A histidine in a surface loop stands out at this site, with an acidic, proline-containing loop, a leucine-bearing strand and stretches of helix around it. The target is a DUF1828 domain-containing protein from Betaproteobacteria, possibly a single domain of it, and the binder is a nanobody (VHH). All structures and binding outcomes described here are computed, and none has been measured.

Target sequence: MNCANLLENLGFDCAPRENGALRLWSPFTFDDGEHLGLFLEPLGDDRWLVTDHADTLMHASALGAKLSKPRLEGIRKRFPAVNLSDGGALRATAAQADLPSVVAAVLNTAIAISHSEASWLPKAGEERFIQSVGRELQSVAGAHLQRNVSVQGVSGHQLEFPLVIDLPDVGRHYIQPVASGDEHVDWGNVYKAGGKMLDLKSAGADEHQRIVVIEDMPGDEELGKAITFLSVTTSVLLFSHRMQWLERFRLAA

Starting nanobody: QVQLVESGGSLVQPGGSLRLSCAASGRTSSIKSMGWFRQAPGKEREFVAAITWSDGSTNYADSAKGRFTLSRDNTKNTVYLQMNSLKPDDTAVYYCAAMAASVLSEYSNYYVYWGQGTQVTVSS

Structure prediction before any mutation:
Amino acid sequence: MNCANLLENLGFDCAPRENGALRLWSPFTFDDGEHLGLFLEPLGDDRWLVTDHADTLMHASALGAKLSKPRLEGIRKRFPAVNLSDGGALRATAAQADLPSVVAAVLNTAIAISHSEASWLPKAGEERFIQSVGRELQSVAGAHLQRNVSVQGVSGHQLEFPLVIDLPDVGRHYIQPVASGDEHVDWGNVYKAGGKMLDLKSAGADEHQRIVVIEDMPGDEELGKAITFLSVTTSVLLFSHRMQWLERFRLAA
Amino acid sequence: QVQLVESGGSLVQPGGSLRLSCAASGRTSSIKSMGWFRQAPGKEREFVAAITWSDGSTNYADSAKGRFTLSRDNTKNTVYLQMNSLKPDDTAVYYCAAMAASVLSEYSNYYVYWGQGTQVTVSS
Repeated sequence: MNCANLLENLGFDCAPRENGALRLWSPFTFDDGEHLGLFLEPLGDDRWLVTDHADTLMHASALGAKLSKPRLEGIRKRFPAVNLSDGGALRATAAQADLPSVVAAVLNTAIAISHSEASWLPKAGEERFIQSVGRELQSVAGAHLQRNVSVQGVSGHQLEFPLVIDLPDVGRHYIQPVASGDEHVDWGNVYKAGGKMLDLKSAGADEHQRIVVIEDMPGDEELGKAITFLSVTTSVLLFSHRMQWLERFRLAA
Repeated sequence: QVQLVESGGSLVQPGGSLRLSCAASGRTSSIKSMGWFRQAPGKEREFVAAITWSDGSTNYADSAKGRFTLSRDNTKNTVYLQMNSLKPDDTAVYYCAAMAASVLSEYSNYYVYWGQGTQVTVSS
């Protein structure tokens, strides 16, 4: 084995397409084994467009990932040499002499997105928000914050609460963060939290002990409905207004 | 179902004072906070002030700070907006709103219950 043989066998494949375009496949894959690839399209004057035709973000969307504005802006900030279009396409233009380095830049961006898509699934979004709420509560409750506490509900079902705080004069607070979907209320998460808290209520916890922290987004027209629904069985807190309620969980010195 | 009824809107001279009231009825136990918003002709609705039922904590928009005072009477399920040093720019329809969370929010979409509004006009 020498370097020439190694490079020749890395698994890149390039096929000509109509109008002088090239289809490039790489040896890099999404988690499901599907290969990452690019399109190289001539623009005239020895210039080229390098694009994925939105295939990378479409793969994430097909898995159920939500492509929020913060996630898209994160991509743009991390990879400023590659344009992310409104339609989700990765794009860059190159003079012929720069084509290999621009192909590498666009491919590197696609690879980074492919590693991120699992964290963009609704389940991963739930864990992210639980961590965010936990960090805020840790700062005021310290050692009194407990994580992943199981409680038996009236149904006999084990209810798992990601965050629990014990306060001397009030008792235990069961805290369920409710993550948003992509720029809107995730009604699945809302109903799941409501049902869990109803079971806990039937087991004897008071309203001030049953706390929901909603990941609220001001532009979401459904948010008032979600607040109203959860308020039937819980005390509802809004993460964007956390400065108004965090001090409630501080122990007196 | 919660109903909110505003009253007290009128015509006043610049520098004058006015007190708005908002009475809540129906399932008032579901109300945790109340707010006032206003909308001038051709403008978007804007936050004025909010108050919590539990402890009477308040939050004011910058345009209201120092001139407006929001208070509550939990026995009457009523909030009051005392408006002093009124300016022509305060001319608007004033809306009372209520929310099921104990939060002082400036975001109108968080409030589910709304009154019909009361007109305040500041002119000579």

Residues are numbered sequentially along each chain, without an antibody numbering scheme. The histidine is the target's H241, and the starting nanobody meets the site through CDR3. Each mutant is built on the running best and compared with it for predicted binding.

## Mutant 1: V103F

The binder's V103, in CDR3, rests against L238 and H241 of the target. V103F scores far below the running best, which remains the starting design. The mutant cannot be placed on the target with confidence. Phenylalanine is hydrophobic like valine but much larger, so a lack of room beside the strand is a plausible cause.

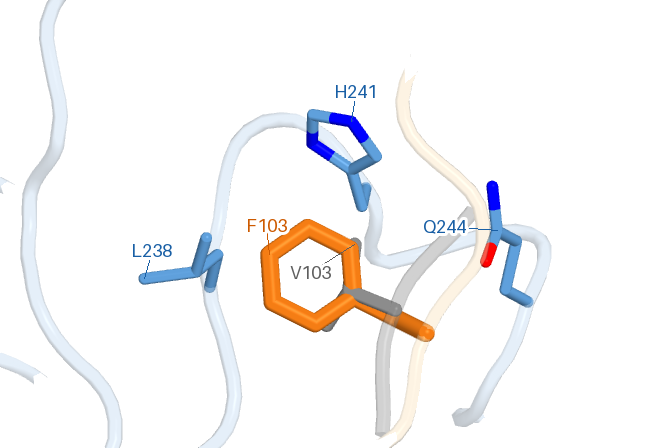
V103F beside target residues L238, H241 and Q244, with the old side chain in gray, the new one in orange and the target's residues in blue. Dashes in these pictures mark polar contacts in a single prediction; the description keeps to bonds found in a majority of the models.

## Mutant 2: I31T

I31 lies in the binder's CDR1 and has no consistent contact with the target. With I31T the design scores above the running best, and the swap is carried forward. T31 also stays clear of the target, although the binder's A100 now touches the target's T228. The smaller, more polar side chain may act indirectly on the loops, but the contacts do not establish a cause.

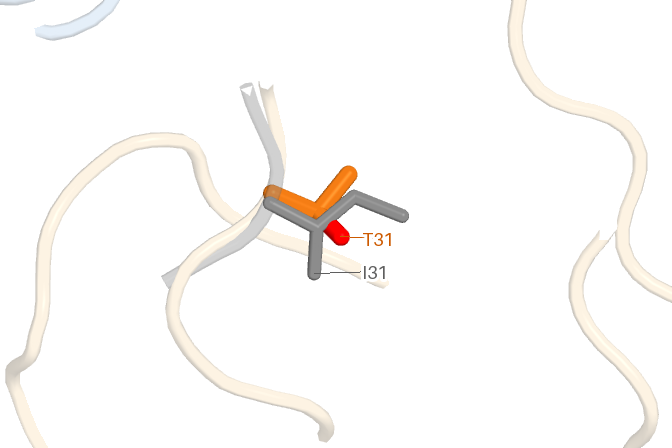
I31T, with no target residue near enough to be drawn.

## Mutant 3: Y110D

The binder's Y110, in CDR3, hydrogen-bonds to the target's D216 and lies against D216, P218, L223, I227 and L238. Y110D falls far below the running best and is dropped. No reliable binding arrangement emerges. Aspartate removes the ring from a largely hydrophobic patch and brings a negative charge near D216, and either change could be costly.

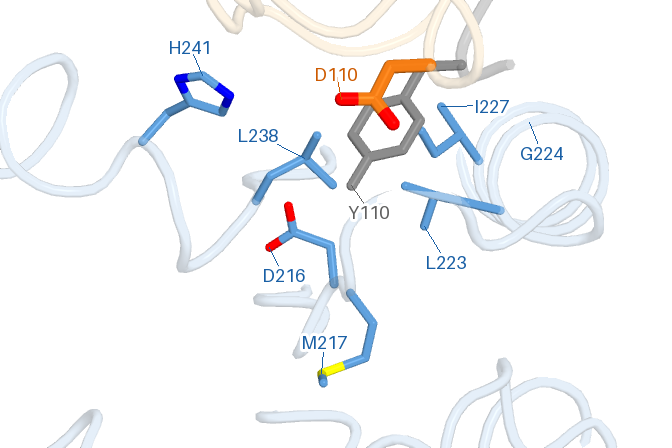
Y110D with target residues D216, M217, L223, G224, I227, L238 and H241.

## Mutant 4: S105G + Y107H

In CDR3, S105 touches the target's H241 and hydrogen-bonds to it, while Y107 leans on P218 and H241. The pair S105G + Y107H scores far below the running best and is not kept.

G105 only grazes H241, H107 retains P218 alone, and the binder's E106 loses its hydrogen bond to H241. Elsewhere in the binder, M99 leaves I227, A100 shifts from T228 to I227, N109 settles against D220, and K32 forms a salt bridge with E207. The loosened hold on the target's histidine probably outweighs these gains, though the share of each swap is unknown.

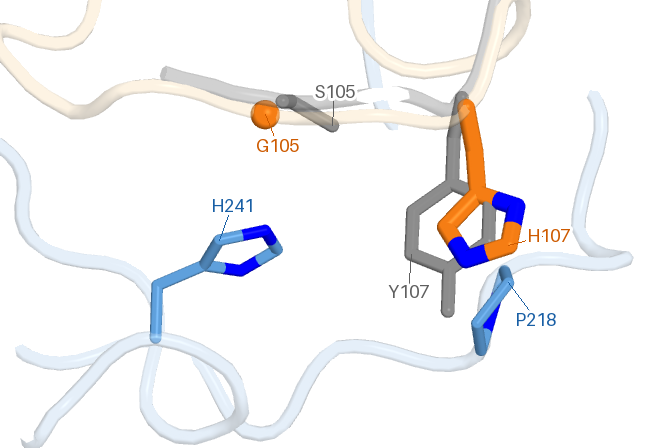
S105G + Y107H with target residues P218 and H241.

## Mutant 5: Y110K

Here lysine replaces the binder's Y110, whose ring lies among the target's P218, L223, I227 and L238 while it hydrogen-bonds to D216. The running best stands, as Y110K scores far below it. The modelled placement is uncertain. Lysine could in principle pair with D216, but a flexible, charged chain is probably a poor substitute for a broad ring among hydrophobic neighbors.

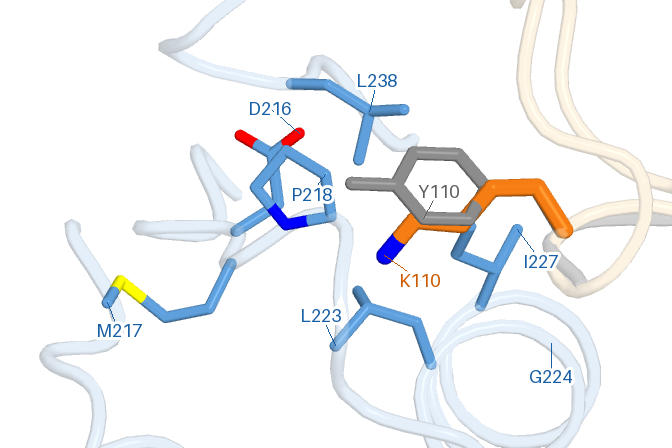
Y110K, laid onto the earlier design's pose, with target residues D216, M217, P218, L223, G224, I227 and L238.

## Mutant 6: A100I + V103I

The binder's A100, in CDR3, touches the target's T228 and makes a backbone hydrogen bond to S231, and V103 contacts L238 and H241. A100I + V103I comes in far below the running best and is set aside. The complex has no dependable arrangement. Both swaps add bulk, which suggests crowding, but neither can be singled out.

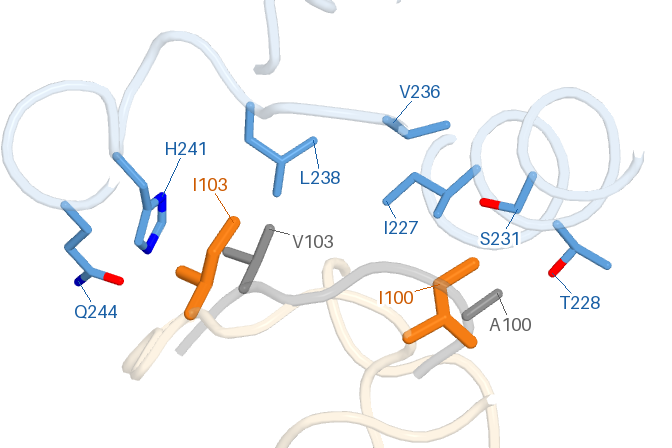
A100I + V103I with target residues I227, T228, S231, V236, L238, H241 and Q244.

## Mutant 7: N109R + Y110S

N109, in CDR3, hydrogen-bonds to the target's backbone at P218 and D220, and its own backbone bonds to that of G224. Its neighbor Y110 bonds to D216 and covers the adjacent hydrophobic patch. Together, N109R + Y110S score far below the running best, so both are discarded.

No confidently placed complex results. Arginine might seem suited to an acidic loop, but it may be too long to reproduce asparagine's bonds, and serine cannot replace a ring. Since the other Y110 swaps so far fare as badly alone, this mutant says little about arginine itself.

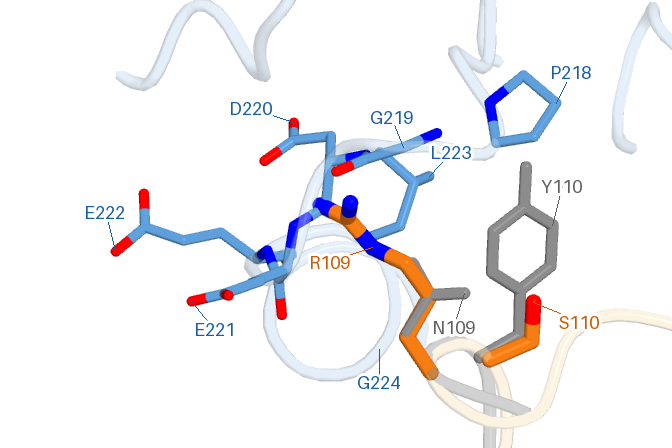
N109R + Y110S, laid onto the earlier design's pose, with target residues P218, G219, D220, E221, E222, L223 and G224.

## Mutant 8: A100Y + Y107L

The binder's A100 sits against the target helix at T228 and S231, and Y107 lies on P218 and H241. A100Y + Y107L scores far below the running best, which is unchanged. The mutant's position on the target is unresolved. A tyrosine may not fit beside the helix, and leucine lacks the flat face that suits proline and histidine rings; either or both could be responsible.

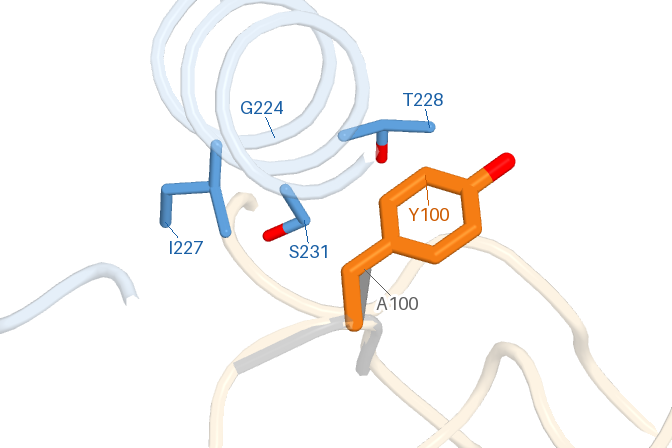
A100Y, laid onto the earlier design's pose, with target residues G224, I227, T228 and S231.

## Mutant 9: L104T

L104, in CDR3, makes a backbone hydrogen bond to the target's Q244. L104T scores above the running best and joins I31T in the design.

T104 keeps the backbone bond and adds a side-chain hydrogen bond to Q244, so a short polar residue appears to suit this glutamine better than leucine does. The binder's A101 also gains contact with L238, S102 pairs backbone to backbone with V236, and K32 forms a salt bridge with E207. M99 and A100 lose their respective contacts with I227 and T228. The loop seems to settle toward the target's strand, which may contribute to the gain.

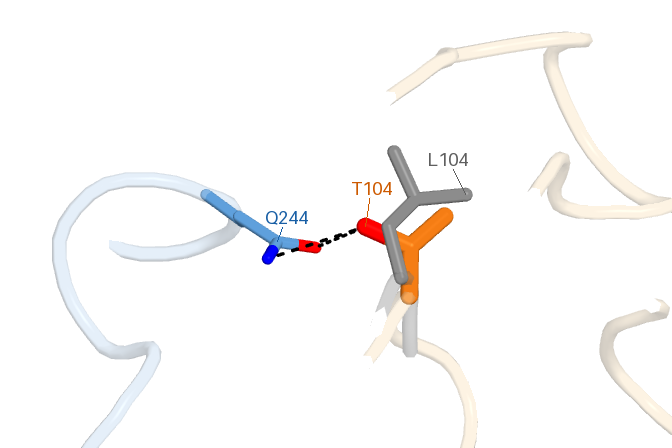
L104T with target residue Q244.

## Mutant 10: V103Y + Y107V

In the running best, the binder's V103 now nestles against the target's L238 and W245, while Y107 still meets P218 and H241. V103Y + Y107V lands far below that design and goes no further. No trustworthy binding geometry is found. The result is consistent with the crowding suspected for V103F, although removing the ring at position 107 may also matter.

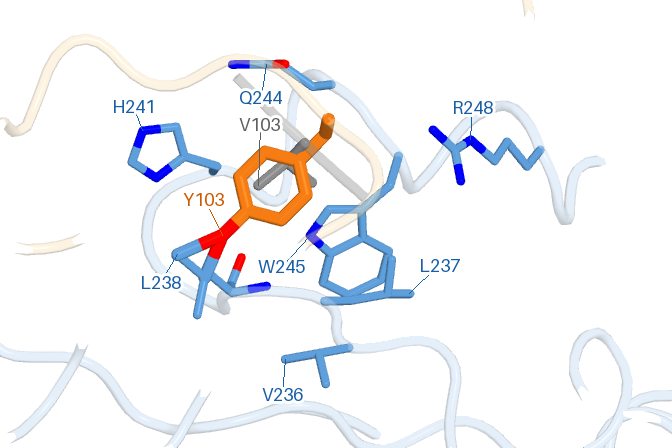
V103Y with target residues V236, L237, L238, H241, Q244, W245 and R248.

## Mutant 11: V103W

This swap puts tryptophan in place of the binder's V103, next to the target's L238 and W245. On its own, V103W scores far below the running best, and valine stays. Again the nanobody cannot be positioned with confidence. Every mutant that enlarges this side chain fares poorly, pointing to a recess that fits valine and has little space to spare.

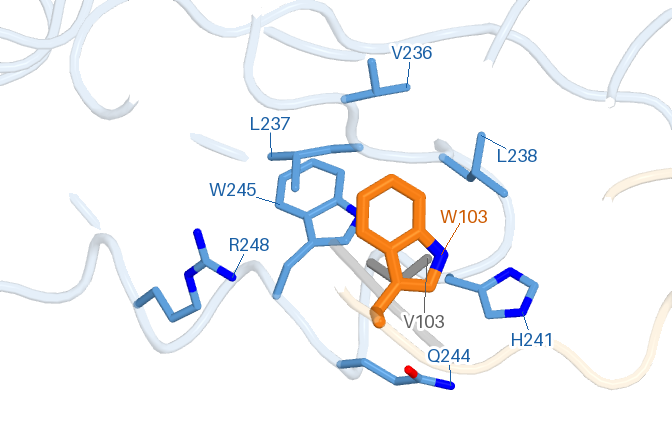
V103W with target residues V236, L237, L238, H241, Q244, W245 and R248.

## Mutant 12: Y110F

Y110F removes only the hydroxyl from the binder tyrosine that bonds to the target's D216 and contacts P218, L223, I227 and L238. The mutant scores far below the running best and is not adopted.

F110 still touches D216, L223 and L238 and now reaches H241, but the hydrogen bond and the contacts with P218 and I227 are gone. The binder's A101 also loses L238, S102 its backbone pairing with V236, and V103 its contact with W245. A ring alone appears insufficient: the hydroxyl probably fixes it in place and thereby helps position the rest of CDR3.

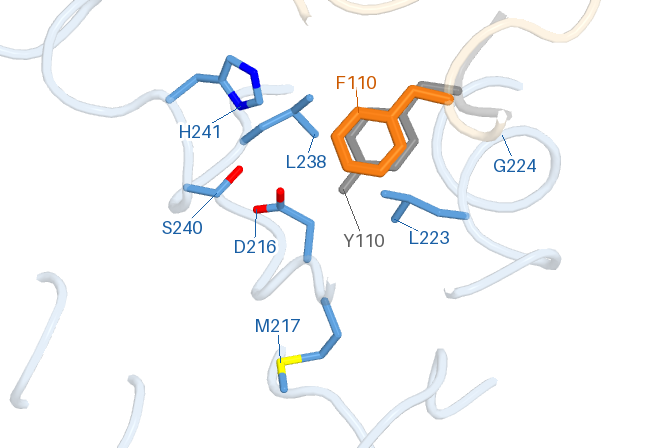
Y110F with target residues D216, M217, L223, G224, L238, S240 and H241.

## Mutant 13: Y107F

Y107F takes the hydroxyl from the binder tyrosine lying on the target's P218 and H241. It scores about level with the running best, which keeps its tyrosine. F107 makes the same contacts, so the ring seems to do the work here. This fits the poor results with histidine, leucine and valine at this position, though each of those comes with another swap.

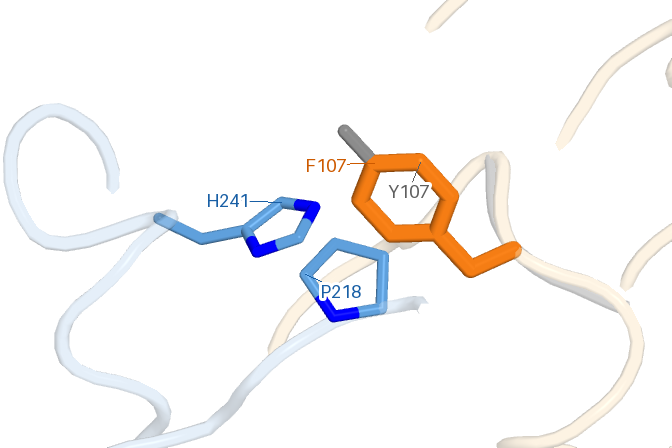
Y107F with target residues P218 and H241.

## Mutant 14: A100G + Y113T

The binder's A100 now rests on the target's I227, while Y113, in CDR3, has no lasting target contact. A100G + Y113T scores above the running best, and both swaps are carried forward.

G100 just brushes I227, S231 and V236, and T113 remains off the target. The binder's S30 gains contact and a backbone hydrogen bond with S231, and M99 returns to I227. Glycine may let the loops approach the helix more closely, in keeping with the poor showing of mutants with larger residues at position 100, but its effect cannot be separated from that of Y113T.

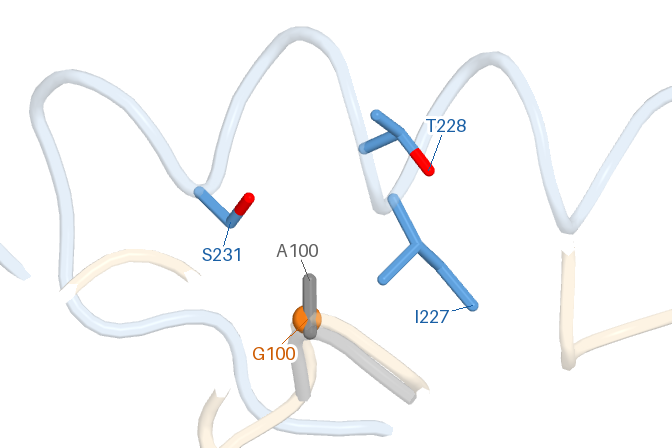
A100G with target residues I227, T228 and S231.

## What the target wants

The best design overall carries I31T + A100G + L104T + Y113T. It scores far above the starting nanobody in predicted binding, and its interface is modelled with confidence.

Final nanobody: QVQLVESGGSLVQPGGSLRLSCAASGRTSSTKSMGWFRQAPGKEREFVAAITWSDGSTNYADSAKGRFTLSRDNTKNTVYLQMNSLKPDDTAVYYCAAMGASVTSEYSNYYVTWGQGTQVTVSS

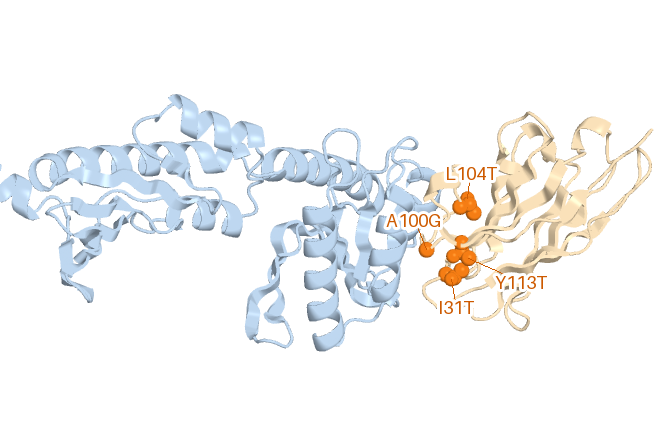
The whole final complex, with the target in pale blue, the binder in pale orange and the side chains that differ from the start as orange spheres.

The predictions favor a CDR3 anchored by tyrosine at binder position 110, with its hydroxyl on the target's D216 and its ring among P218, L223, I227 and L238. They favor a compact valine at 103 against L238 and W245, a threonine at 104 bonding to Q244, and either tyrosine or phenylalanine at 107 over P218 and H241. A small residue appears preferable at 100, although no swap there is tested alone.

Supporting contacts in the final model come from the binder's S105 and E106, which hydrogen-bond to H241, and N109, which bonds to the backbone of the acidic loop. A101 and S102 line the strand, M99 and V112 meet the helix, and CDR1 adds S30 at S231 and the K32 salt bridge with E207. Their individual worth is not isolated.

The predictions argue against replacing Y110, even with phenylalanine, and against large aromatic residues at 103. Less firmly, because the evidence comes from paired swaps, they disfavor bulk at 100, loss of the benzene ring at 107, and changes that loosen the binder's hold on H241.